Tuning a minibinder against a Swt1-like HEPN domain

The starting design is a helical minibinder of 65 residues, and modelling cannot say with confidence where it sits on its target, a Swt1-like HEPN domain-containing protein from Bacillaceae.

Target sequence: MNTTEFMKEAYGVLYEIETGLRQYIELTMKTTYGVGWFIKAPLTMKYKPYTKHFDNFDYHELISMLRAYSCFDDIPKGVYSQLLMTVPTRNKIAHCKIVNEAEKVELQDTYKLLLKYISLPDEIIS

Starting binder: MTPYEKAKSMIEKMESEGGDNLDGVADEAMYLHSFIMDNASESERKELIDLLAKKVDEIEEEAEQ

In silico complex, binder last:
Amino acid sequence: MNTTEFMKEAYGVLYEIETGLRQYIELTMKTTYGVGWFIKAPLTMKYKPYTKHFDNFDYHELISMLRAYSCFDDIPKGVYSQLLMTVPTRNKIAHCKIVNEAEKVELQDTYKLLLKYISLPDEIIS
Amino acid sequence: MTPYEKAKSMIEKMESEGGDNLDGVADEAMYLHSFIMDNASESERKELIDLLAKKVDEIEEEAEQ
């Protein structure tokens, strides 16, 4: 496999993780706080208001939300920790830097682990 | 029209549309929230955010009738 094909696969896995996580968070937050969840959840928790649209949240911000609200308590801390470990790899991909085989496997393993604990609107068959 | 007046007008207009598209309301609410945070003063933000939250609750409640 050449470098371009390797990086396209790594990006594809990251894309599925990030989009799946965003969709899961939005659905779970809508279920818990209603349609106005983006405004109401910080108000309810006495957090500072968000400063940007949810579509513009970075990967690490999505991961941080899993620890910010009790509606995500079903996700084990180990899953959260493994998601955090992928942040450097995500940043390499976002800056068009080459990731190695171990980093790509880490993304694949993280995605498979994530699927055990969240429902995604579009199931991904690996 | 000031950013405050524009935001307030847009919030009030959400009430008047009478739509049952709750996904669209959620998305519009997020855009209005971003507009408020970018353009309104600190004191105006609190008022506008509370007004927006109340308006979205009202729309959702009406849709459940």
């Amino acid at each position: 496999m050449n470098t371009t094909e390797f990086m396209k696969e790594a990006y594809g896995v990251l894309y599925e993780i990030e989009t799946g996580l965003r969709q899961y968070i939005e659905l779970t937050m809508k279920t818990t706080y209603g349609v106005g969840w983006f405004i109401k959840a910080p108000l309810t928790m006495k957090y500072k208001p968000y400063t940007k649209h949810f579509d513009n949240f970075d990967y690490h911000e999505l991961i941080s939300m899993l620890r910010a609200y009790s509606c995500f308590d079903d996700i084990p801390k180990g899953v959260y920790s493994q998601l955090l470990m992928t942040v450097p790899t995500r940043n390499k991909i976002a800056h068009c830097k080459i990731v190695n085989e171990a980093e790509k496997v880490e993304l694949q393993d993280t995605y498979k682990l994530l699927l055990k604990y969240i429902s995604l609107p579009d199931e991904i068959i690996s | 029209m000031t950013p405050y007046e524009k935001a307030k007008s847009m919030i009030e207009k959400m009430e008047s549309e009478g739509g049952d598209n709750l996904d669209g309301v959620a998305d519009e609410a997020m855009y209005l929230h971003s507009f408020i945070m970018d353009n309104a003063s600190e004191s105006e933000r609190k008022e506008l955010i509370d007004l927006l939250a109340k308006k979205v609750d009202e729309i959702e409640e009406e849709a459940e009738q």

Every structure here, and every shift in binding, is a computational prediction that no measurement has confirmed. Each mutant is compared with the template, meaning the best design so far, and all mutations are in the binder.

The first mutant is S34A+E60K, which removes a hydroxyl in helix 2 and reverses a charge in helix 3. Without a settled pose, neither original residue has known partners. The pair is predicted to weaken binding. The binder's placement stays uncertain, so contacts cannot explain why.

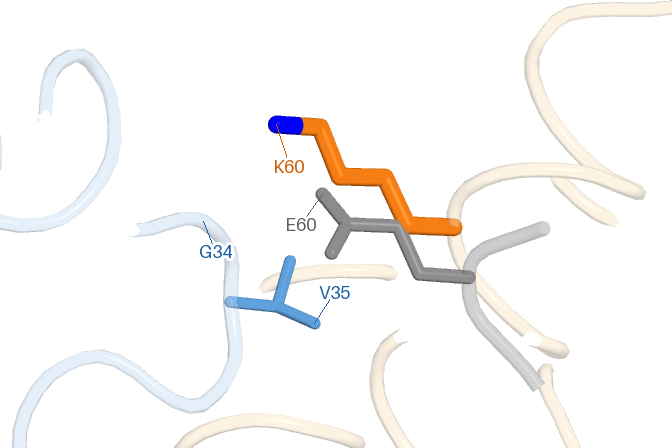
E60K with target G34 and V35, showing the old side chain in gray, the new one in orange and target residues in blue. These views use one predicted model apiece and draw its polar contacts as dashes; the text goes by what most predictions agree on, which may be fewer bonds.

A29M lengthens a helix 2 alanine, also without assigned contacts. It is predicted to be tolerated, with no real gain. No reliable pose emerges, and the starting design remains the template.

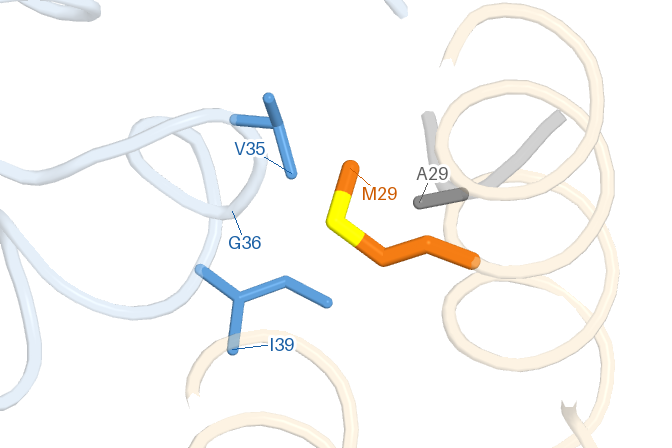
A29M with target V35, G36 and I39.

A26V+E60M adds hydrophobic bulk to helices 2 and 3, again where the partners are unknown. Affinity is expected to fall. With the docking still unresolved, neither mutation can be singled out.

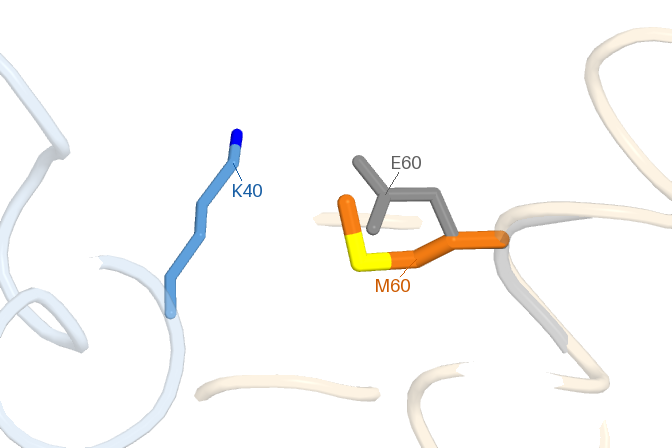
E60M with target K40, the old binder laid onto the new pose.

M30I+S34A replaces a flexible methionine with branched isoleucine and trims the serine one turn along helix 2. This is predicted to be damaging. Both S34A mutants have now lost ground, but neither tests the alanine alone or yields a trustworthy pose.

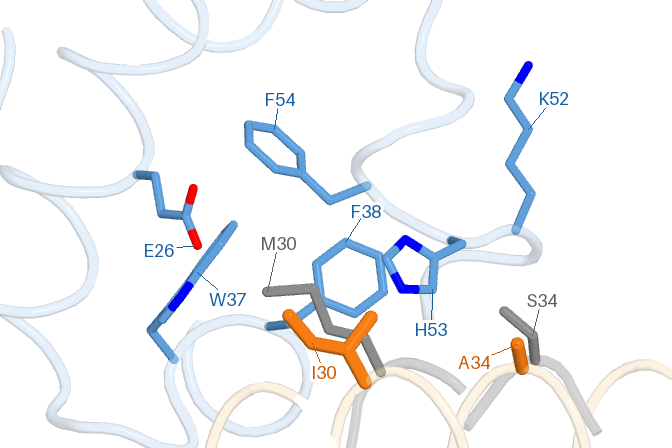
M30I+S34A with target W37, F38, K52, H53 and F54.

M30F puts an aromatic ring in place of the same methionine. Predicted binding hardly moves, and the binder still has no definite seat.

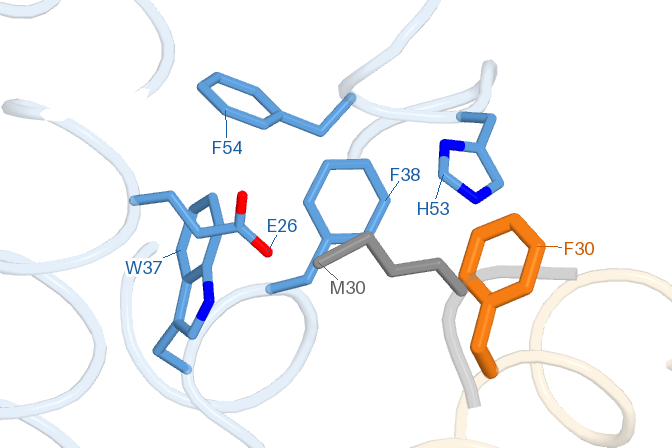
M30F with target W37, F38, H53 and F54.

S34V exchanges the small polar serine, its partners still undefined, for a branched hydrophobic residue. It is predicted to strengthen binding greatly, and the mutant becomes the template. The binder now docks confidently, with V34 against target K52. Lysine has a long hydrocarbon stem beneath its charged tip, and valine probably offers that stem a compact nonpolar partner, helping helix 2 settle.

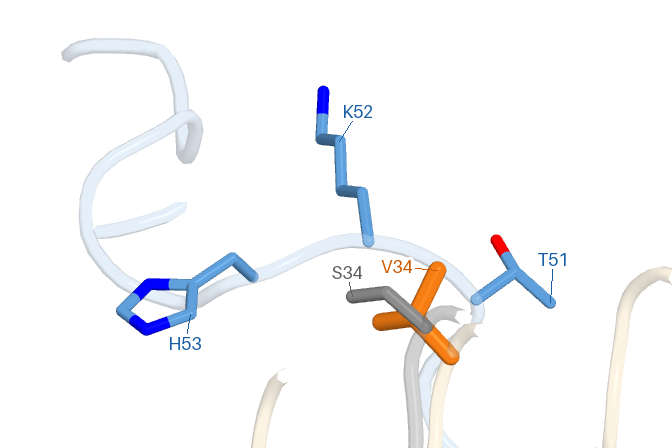
S34V with target T51, K52 and H53.

A26L enlarges a helix 2 alanine that only grazes target K30 and V35 in the new template. The mutation is expected to reduce affinity sharply. The defined pose disappears, suggesting that leucine needs more room than this spot allows.

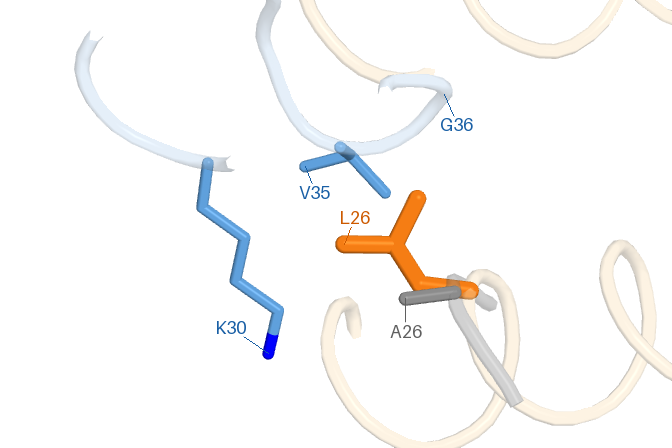
A26L laid onto the template's pose, with target K30, V35 and G36.

H33W+V34L enlarges two neighbours in helix 2. Binder H33 rests on target F38 and I39 and hydrogen bonds to the backbone of target Y50, while binder V34 meets target K52. The pair is predicted to be very damaging. Yet W33 keeps the histidine's contacts and adds target P49, and L34 spreads across target T51, K52 and H53. The contacts do not explain the loss, though either larger residue might strain the fit.

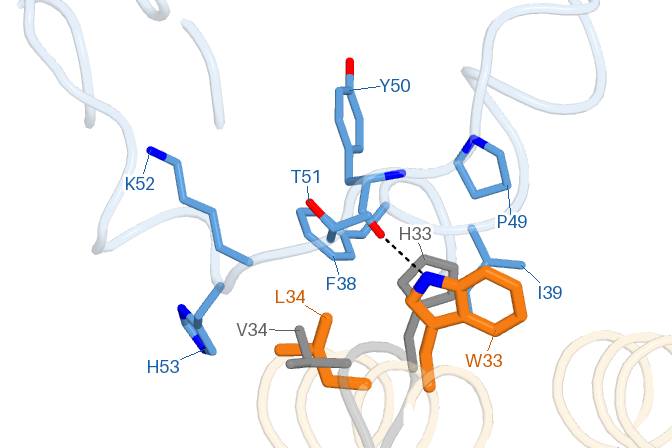
H33W+V34L with target F38, I39 and P49 through H53.

V25E places an acid in helix 2 where valine leans on target V35. Binding is predicted to weaken. The glutamate finds no lasting contact with the target, probably because its charge is better served by water than by a hydrophobic surface.

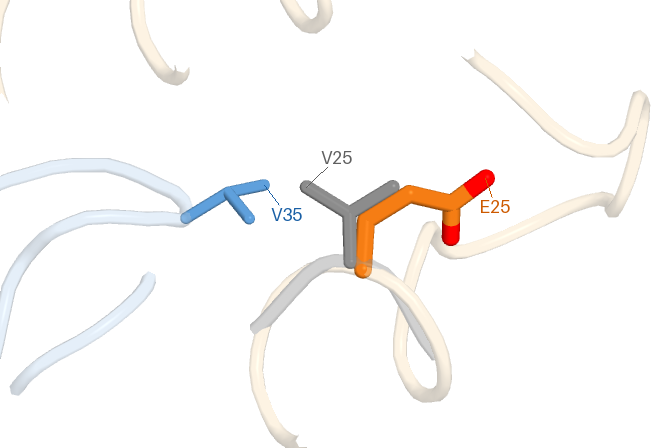
V25E with target V35.

M37N+A53S makes two positions more polar. M37 in helix 2 lies against target P49, and A53 in helix 3 just brushes target I39 and K40. A large drop in affinity is expected. N37 only skims target P49 and Y50, and S53 keeps a faint touch on target K40. Losing the methionine's cover over the proline ring is a plausible cause, although the serine may contribute.

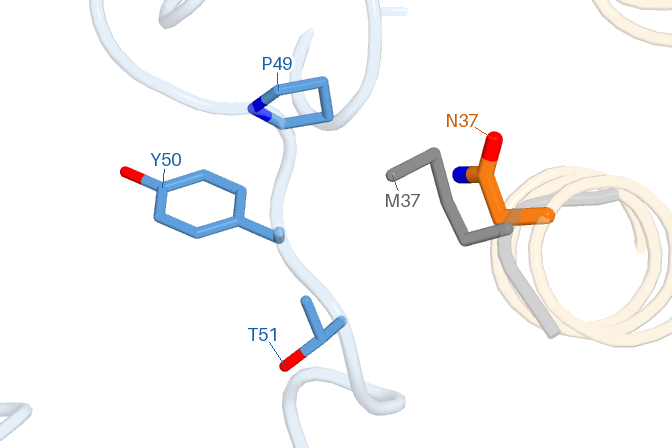
M37N with target P49, Y50 and T51.

M37Y changes only that methionine beside target P49. It is predicted to weaken binding severely, and the binder can no longer be placed reliably. Taken with the asparagine mutant, this suggests a need for nonpolar reach and flexibility, a combination that neither a short amide nor a rigid ring supplies.

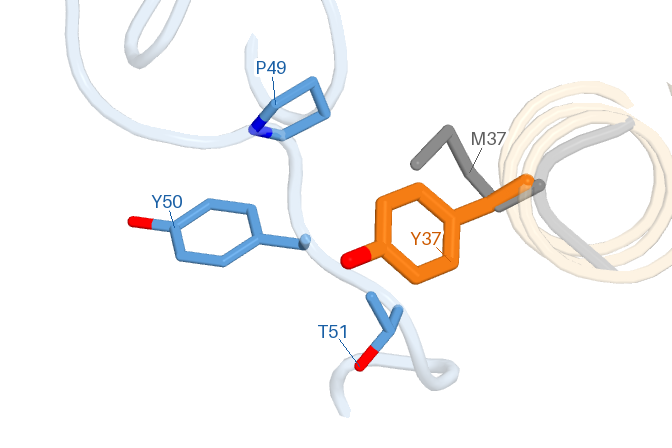
M37Y laid onto the template's pose, with target P49, Y50 and T51.

I49R+D50H alters helix 3, where I49 sits against target L43 and D50 scarcely reaches it. The pair is expected to enhance affinity, and both mutations join V34 in the template. Binder R49 spans target L43 and P49, while binder H50 makes fuller contact with target L43. Arginine's long stem and histidine's ring may cover this nonpolar patch better, and an acid is gone from beside it. The credit cannot be divided between them.

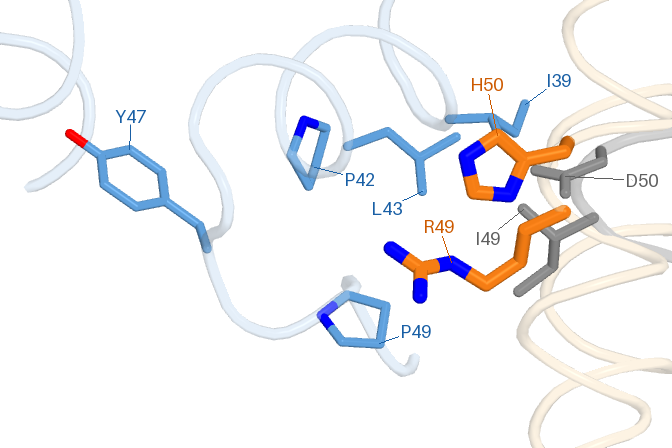
I49R+D50H with target I39, P42, L43, Y47 and P49.

M30Q+V56A alters two hydrophobic contacts: M30 in helix 2 nestles among target W37, F38, H53 and F54, and V56 in helix 3 lies on target V35 and G36. The pair is predicted to be tolerated, leaving the template as it is. Q30 retains target F38 and H53 and hydrogen bonds to the backbone of target F54, while A56 keeps only glancing contact. Binder A26 also takes over from binder V25 against target V35. These gains and losses may roughly cancel.

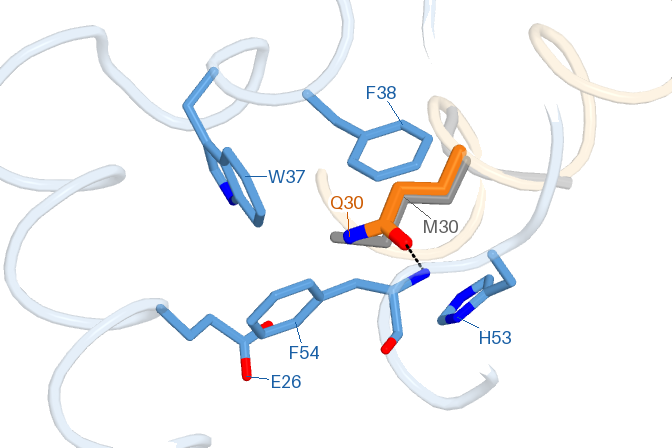
M30Q with target W37, F38, H53 and F54.

A26S adds a hydroxyl to the alanine that lightly touches target K30 and V35. Affinity is expected to stay about level, so the template keeps alanine. S26 hydrogen bonds to the backbone of target V35. Serine seems small enough to fit where leucine does not, but its new bond may only repay the cost of shedding water.

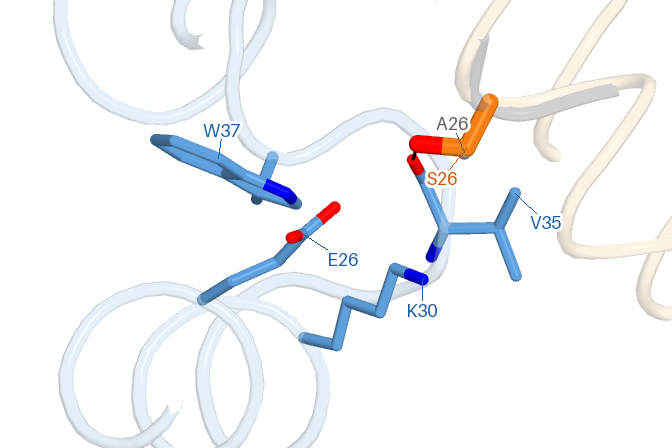
A26S with target E26, K30, V35 and W37.

M30Q now comes alone, replacing the methionine in the target's aromatic cluster. The predicted effect is neutral, and it is not carried forward. Q30 lies against target F38 and H53 and hydrogen bonds to that histidine and the target F54 backbone, while binder V25 loses its hold on target V35. Polar bonds apparently make up for the lost packing.

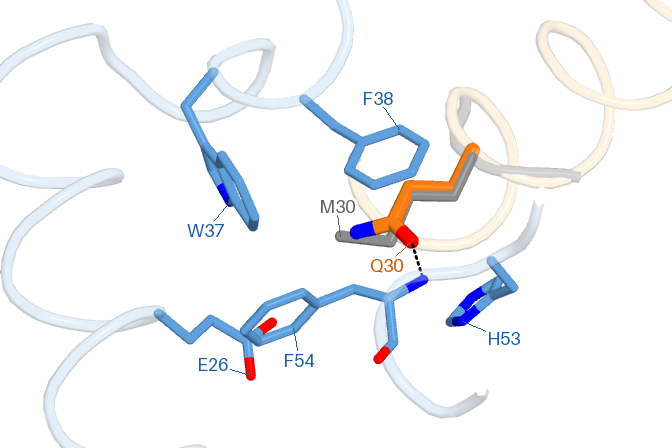
M30Q with target E26, W37, F38, H53 and F54.

L22E swaps a helix 2 leucine resting on target V35 for glutamate. This is predicted to be highly damaging. E22 still lies against the valine, so the likely problem is chemistry: a carboxylate held against hydrocarbon gives up water and gets no polar partner in return.

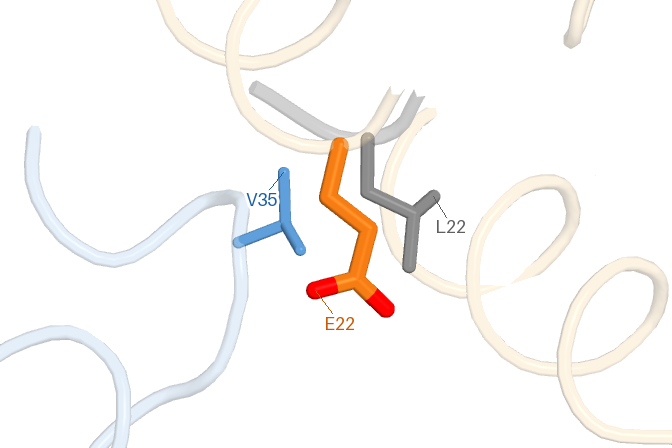
L22E with target V35.

G18Y+M30Q changes a loop glycine that has no regular target partner, along with the methionine among the target's aromatic rings. Predicted binding is essentially unchanged, and the template stands. Y18 does not engage the target either. Q30 repeats its contacts from the single mutant, and binder V25 again slips off target V35, so the tyrosine appears to add little.

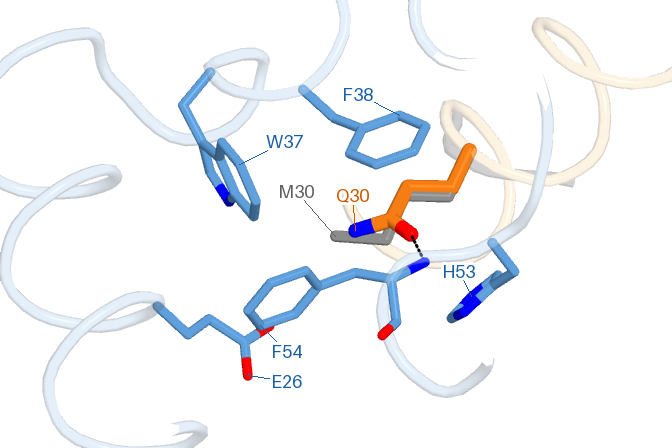
M30Q in the double mutant, with target W37, F38, H53 and F54.

The best design overall is S34V+I49R+D50H, which has a confidently modelled interface and is predicted to bind far more strongly than the start.

Final binder: MTPYEKAKSMIEKMESEGGDNLDGVADEAMYLHVFIMDNASESERKELRHLLAKKVDEIEEEAEQ

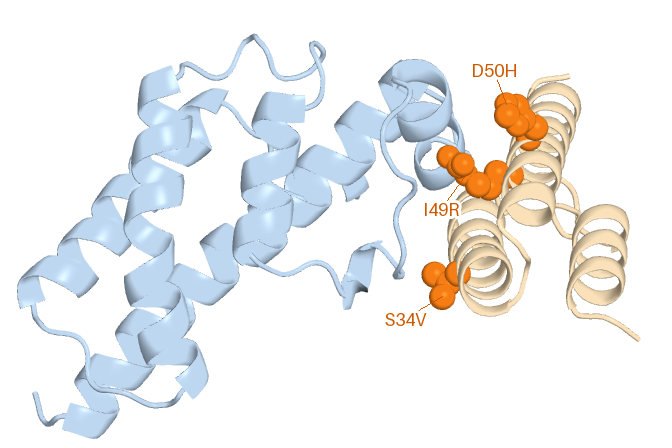
The final complex, with the target in pale blue, the binder in pale orange and the side chains that differ from the start as orange spheres.

For this target, the predictions favor a closely fitted, largely nonpolar face along binder helix 2. The clearest preference is for compact valine at 34, against target K52. Binder L22 and V25 should stay hydrophobic over target V35, and flexible methionine at 37 suits target P49. Binder position 30 takes methionine or glutamine against the aromatic cluster, while binder H33 combines packing with a backbone hydrogen bond.

On helix 3, the predictions favor R49 and H50 together over target L43 and P49, with binder L52 and V56 supplying further nonpolar contact. Modelled salt bridges join binder D23 to target K30 and binder D57 to target K40, though no mutant tests them. The changes to avoid are acids at binder 22 or 25, leucine-sized bulk at 26, tyrosine at 37, the polar pair M37N+A53S, and enlarging 33 and 34 together.